Interviewer: The target is a BppU N-terminal domain-containing protein from a Gammaproteobacteria bacterium: MASCAEEIHVGDIGTVFRIALTDCDVAVDLTGATTLEIIFLKPDATSVTKTATLFGVATDGVIQYSTIADDLDTAGIWKMQAKITLPTGTWSSDVEKFRVYTNLV

The starting design is an 88-residue minibinder: MKAFPFYNEPPDADGDVYKARRLAPASEAEASKERARAIILRMLRNGGNPAWADADEFEFEFEERELDDDDGDDVELRITVRRRRKPQ

In silico complex, binder last:
Amino acid sequence: MASCAEEIHVGDIGTVFRIALTDCDVAVDLTGATTLEIIFLKPDATSVTKTATLFGVATDGVIQYSTIADDLDTAGIWKMQAKITLPTGTWSSDVEKFRVYTNLV
Amino acid sequence: MKAFPFYNEPPDADGDVYKARRLAPASEAEASKERARAIILRMLRNGGNPAWADADEFEFEFEERELDDDDGDDVELRITVRRRRKPQ
């Protein structure tokens, strides 16, 4: 309960990435989306695409991905971008960053 | 389309407290805090946990932490949200 949010470390499992998607400060309505993806760009320039799921209601525009073994395998600055397919088209978000820290071993 | 990402470790709803982090440019830290209030509040109210959906008040605390290596002027925003029920 009182645990501080820790840094993300290489090899962590169960880190939850949530992305709130907006257009002009209005939540993107994800109703009817056929594809929800998060693209991760590793510090070594390797790109990995993960299938995301809705968090909460589709009208809030929030997607999420919980990491599994071998997802967070590289220390450094990562980039992430959402990519969604709606009945109206396929759209990509702007790019955002996060940090993954090394372990001693 | 704009992405506003957060990351945290489970469980999401640990009693009355939710904690999350995001990376933001230091020059945009105050704007990021403003957006975080609106976005995280909406997310928690609609996330399927009745305790957060029905909460009367939210208290946000922000901590800025400089990164350890040389990745520009970014800070890590550490976000703590506490929920409270309405006074009777």

How does it sit?

Designer: Its first strand pairs with the target's through backbone hydrogen bonds to V16, R18, A20 and T22. Binder M1 nestles among target L21, V28, I84 and W91, and binder Y7 against target I8, F17 and F98. A helix and several salt bridges extend the interface. Every structure and binding outcome here is computed, and none is measured.

Interviewer: The first round makes P to I at position 10, G to A at 47 and D to S at 74. Is it worth pursuing?

Designer: No, predicted binding is far worse. The binder's loop position 10 leaves target G14 and V16, and its strand position 74 loses a salt bridge to target K97. Binder A47 gains contact with target F55, which apparently cannot compensate.

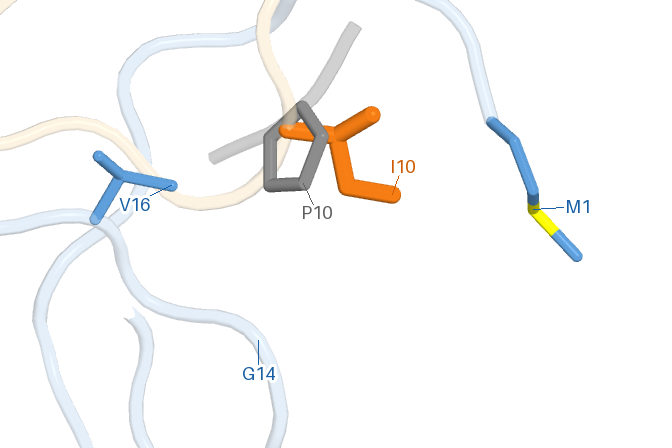
P to I at position 10 near target M1, G14 and V16, with the old side chain gray, the new orange and target residues blue. Only one of the repeated predictions is pictured each time, with dashes for its possible hydrogen bonds; the description keeps to bonds found in a majority of the models.

Interviewer: Assess F to L at position 6, Y to W at 7 and N to S at 8.

Designer: Affinity probably holds, so the starting design stays. Binder positions 6 and 8 pair with the target through backbone atoms, which the new residues also supply. Tryptophan meets the same hydrophobic partners as tyrosine.

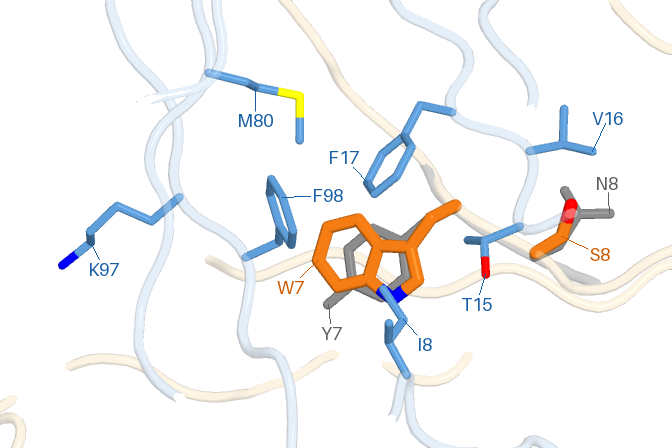
Y to W at position 7 and N to S at 8, with target I8, V16, F17 and F98.

Interviewer: Do E to Q at position 9, D to E at 12 and R to G at 21 strengthen binding?

Designer: No, the prediction is far worse, with no reliable placement on the target. Binder R21 originally lies against target A5, E6 and E7. Glycine removes that side chain and may loosen the strand, but this explanation is uncertain.

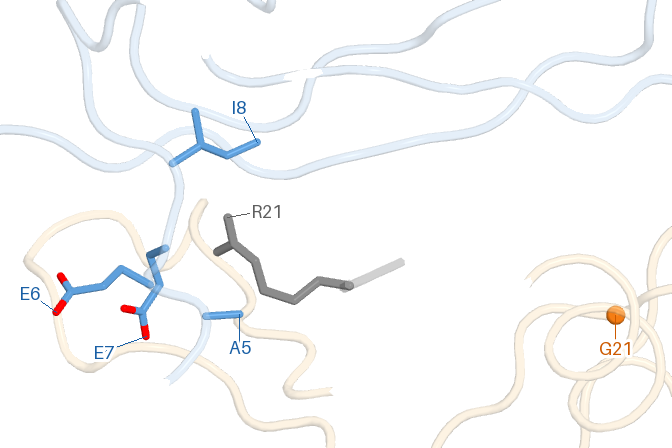
R to G at position 21, overlaid on the earlier pose, beside target A5, E6, E7 and I8.

Interviewer: Characterise R to W at position 65 with D to E at 69.

Designer: Unfavourable: modelled binding suffers. The binder loses salt bridges from strand position 65 to target E7 and loop position 69 to target R99. Uncharged tryptophan only grazes E7.

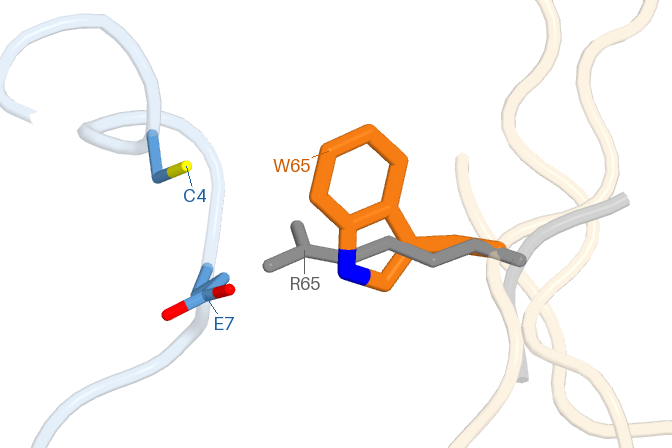
R to W at position 65 near target C4 and E7.

Interviewer: What happens with K to R at position 2, P to A at 5 and L to I at 23?

Designer: Predicted affinity rises, making this the best design so far. Binder positions 2 and 23 keep their contacts. Binder A5 still touches target M80 and E96, and adds a backbone hydrogen bond to E96. Alanine has the backbone NH that proline lacks, a plausible explanation, though no substitution is isolated.

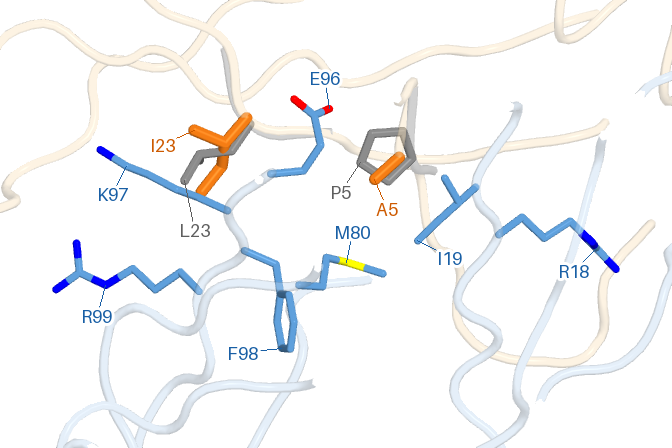
P to A at position 5 and L to I at 23, with target M80, E96, K97 and F98.

Interviewer: On that new base, are R to I at position 2, Y to S at 7 and E to Q at 9 worthwhile?

Designer: No, computed binding is far worse. Binder Q9 hydrogen-bonds to target D12, replacing a like-charge encounter, but little S7 loses target I8 and F98, probably leaving that patch underfilled. Binder A3 and A5 also lose backbone hydrogen bonds.

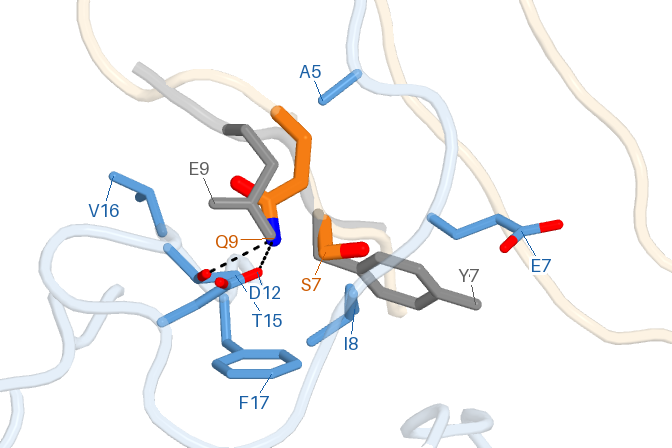
E to Q at position 9 and Y to S at 7, with target I8, D12, T15 and F17.

Interviewer: Would Y to L at position 7 with D to W at 68 gain or lose affinity?

Designer: It likely loses a great deal. Binder L7 reaches target I8 and F17 but misses F98, so hydrophobicity alone may be insufficient. Binder loop position 68 also gives up a backbone hydrogen bond to target R99.

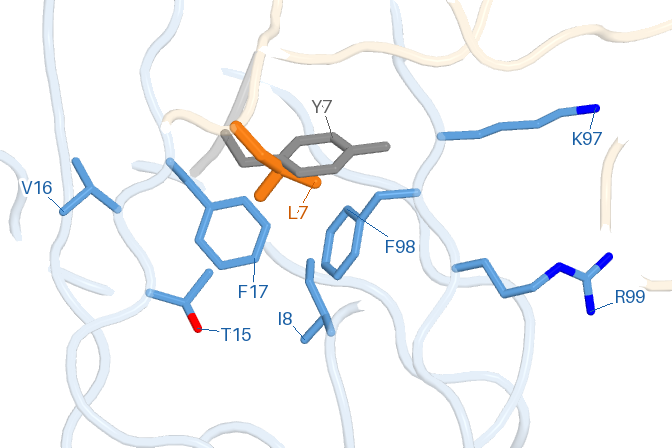
Y to L at position 7, with target I8, F17 and F98.

Interviewer: Do F to I at position 6 and L to Y at 67 bring stronger binding?

Designer: No, predicted binding weakens. Binder I6 keeps its backbone pairing but loses the phenylalanine ring's contact with target R18. That may outweigh the new packing of binder Y67 against target I77 and R99.

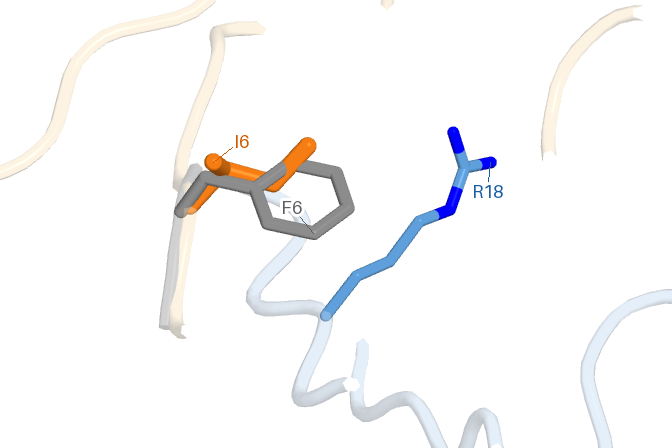
F to I at position 6 beside target R18.

Interviewer: Characterise F to L at position 6, Y to W at 7 and D to E at 12.

Designer: The modelled effect is unfavourable. Binder W7 extends to target M80 and K97, yet target R18 loses both packing from binder position 6 and its salt bridge with binder position 12.

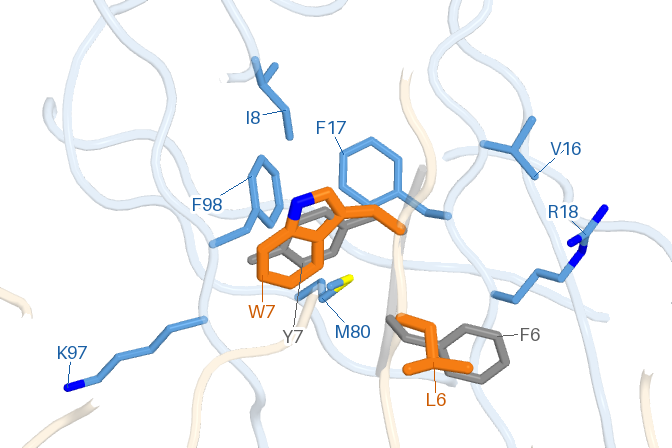
Y to W at position 7 and F to L at 6, with target F17, R18, M80 and F98.

Interviewer: What happens with R to M at position 2, P to N at 10 and R to E at 21?

Designer: Predicted affinity falls. Binder M2 preserves strand pairing, but binder N10 loses target G14. Binder E21 puts negative charge beside target E6, where arginine offers a hydrogen bond, so repulsion may contribute.

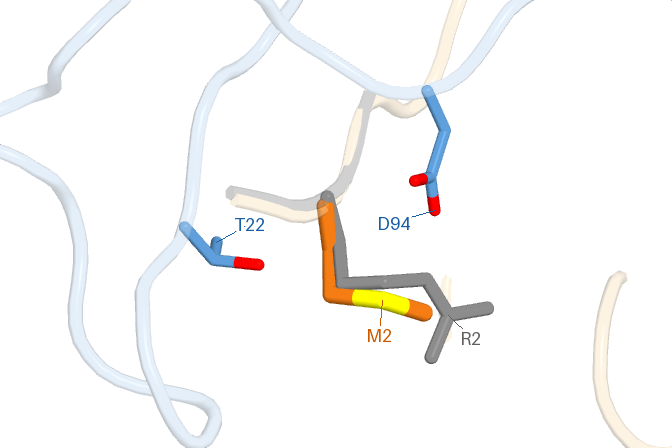
R to M at position 2 near target T22 and D94.

Interviewer: Is D to S at position 12 with D to N at 69 worth pursuing?

Designer: Not for binding, which is predicted to be unchanged, so neither is kept. Binder N69 settles against target I77, while binder S12 drops the salt bridge to target R18, suggesting that bridge is dispensable.

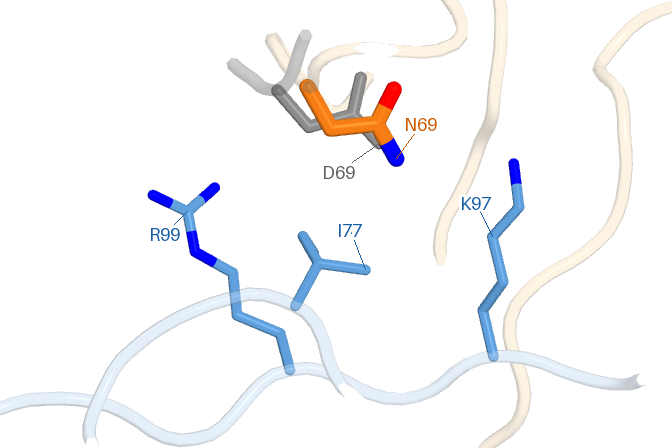
D to N at position 69, with target I77, K97 and R99.

Interviewer: Assess F to V at position 4, K to R at 19 and L to W at 67.

Designer: It is likely to lose affinity. Binder V4 still pairs with target A20, binder R19 only brushes the target, and binder W67 gains target I77, F98 and R99. Losses elsewhere may matter more, including binder M1 against target V28 and binder A3's hydrogen bond to target D94.

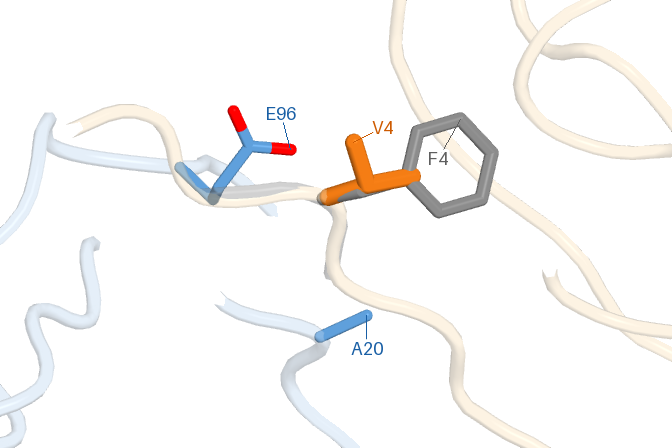
F to V at position 4 near target A20 and E96.

Interviewer: Do N to S at position 8 and R to Y at 22 strengthen binding?

Designer: No, computed binding weakens greatly. Binder S8 retains its backbone bond and is tolerated in the second round, so suspicion falls on binder Y22. It loses the salt bridge to target E96, and binder A5's hydrogen bond to E96 disappears too.

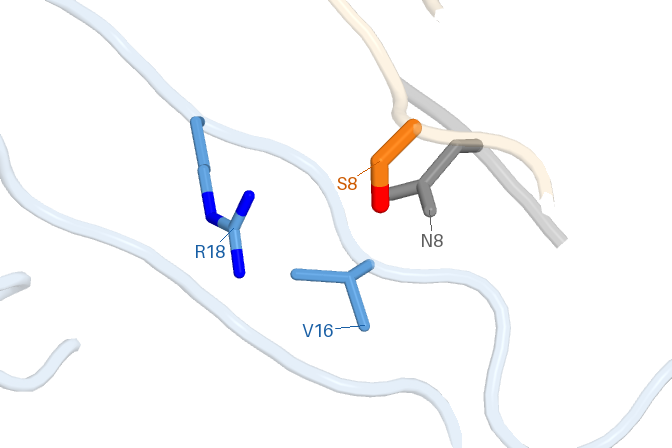
N to S at position 8 beside target V16 and R18.

Interviewer: Characterise D to E at position 12 with K to E at 19.

Designer: Favourable: predicted binding improves, and this becomes the best design so far. The contacts hardly explain why. Binder E12 loses the bridge to target R18 and binder E19 only skims target S3 and C4, though binder R65 gains a hydrogen bond to target Y101.

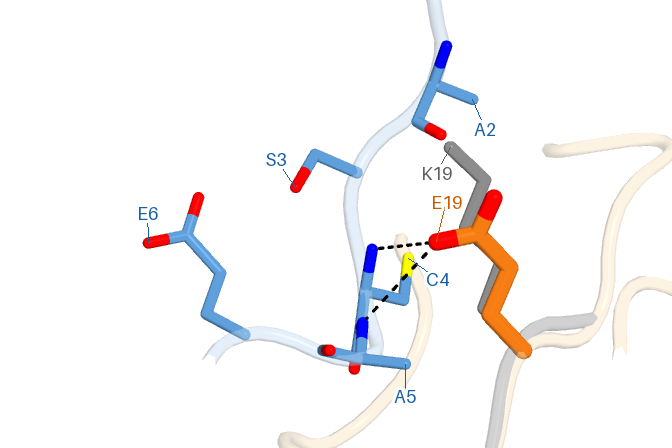
K to E at position 19 near target S3, C4 and E6.

Interviewer: From there, what happens with F to E at position 6 and Y to W at 7?

Designer: Modelled affinity falls. Binder W7 keeps the hydrophobic contacts and adds target T15. Binder E6 loses the packing against target R18 and, despite its opposite charge, forms no salt bridge there.

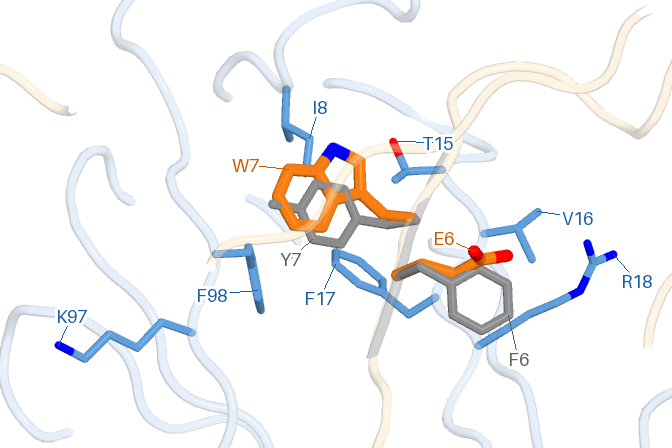
Y to W at position 7 and F to E at 6, with target T15, F17, R18 and F98.

Interviewer: Is E to R at position 9 with E to P at 66 worthwhile?

Designer: Not for binding: the prediction is level, and neither is kept. Binder R9 removes a like-charge encounter with target D12 but makes only glancing contacts. Binder position 66 has no lasting target contact either way.

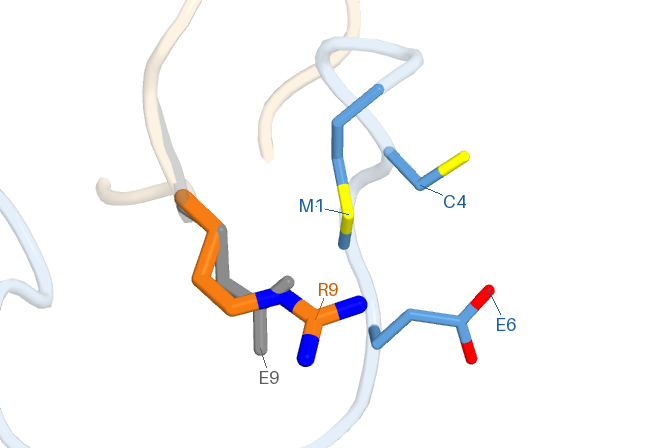
E to R at position 9 near target M1, C4 and E6.

Interviewer: Assess F to Y at position 4, G to A at 47 and D to Y at 68.

Designer: Affinity likely drops. Binder Y4 adds packing on target T22 and binder A47 on target F55, while binder Y68 makes no lasting contact. Perhaps more important, binder M1 loses target V28, binder F6 comes off target R18's side chain, and binder A3's hydrogen bond goes.

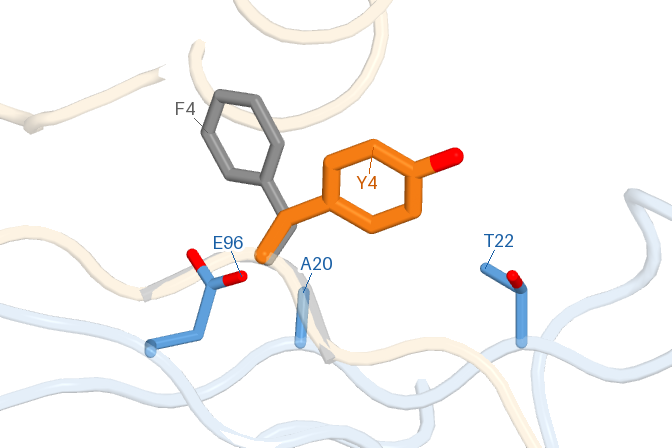
F to Y at position 4, with target A20, T22 and E96.

Interviewer: Which design is best overall?

Designer: The one carrying K to R at position 2, P to A at 5, D to E at 12, K to E at 19 and L to I at 23. It is predicted to bind far better than the start, with a confidently modelled interface: MRAFAFYNEPPEADGDVYEARRIAPASEAEASKERARAIILRMLRNGGNPAWADADEFEFEFEERELDDDDGDDVELRITVRRRRKPQ

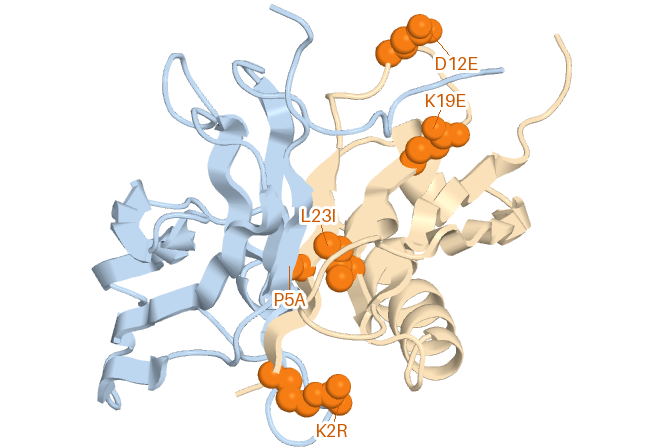
The final complex, with the target pale blue, the binder pale orange and substituted side chains as orange spheres.

Interviewer: What does this target want from a binder?

Designer: The predictions favour a strand paired along target V16 to T22, with backbone hydrogen bonds also reaching target D94 and E96. On the binder, they favour methionine filling the hydrophobic site at position 1, alanine at 5, phenylalanine at 6 against target R18, tyrosine at 7 spanning target I8, F17 and F98, and a branched hydrophobic residue at 23. Binder R22, R65 and D74 supply charges opposite target E96, E7 and K97. The helix, never substituted, contacts target A20, F55 and D60.

The predictions argue against shrinking binder position 7, removing arginine at 21 or 22, or adding bulky aromatics at 67 and 68 just to gain contact. Since substitutions always come in groups, these preferences remain inferences.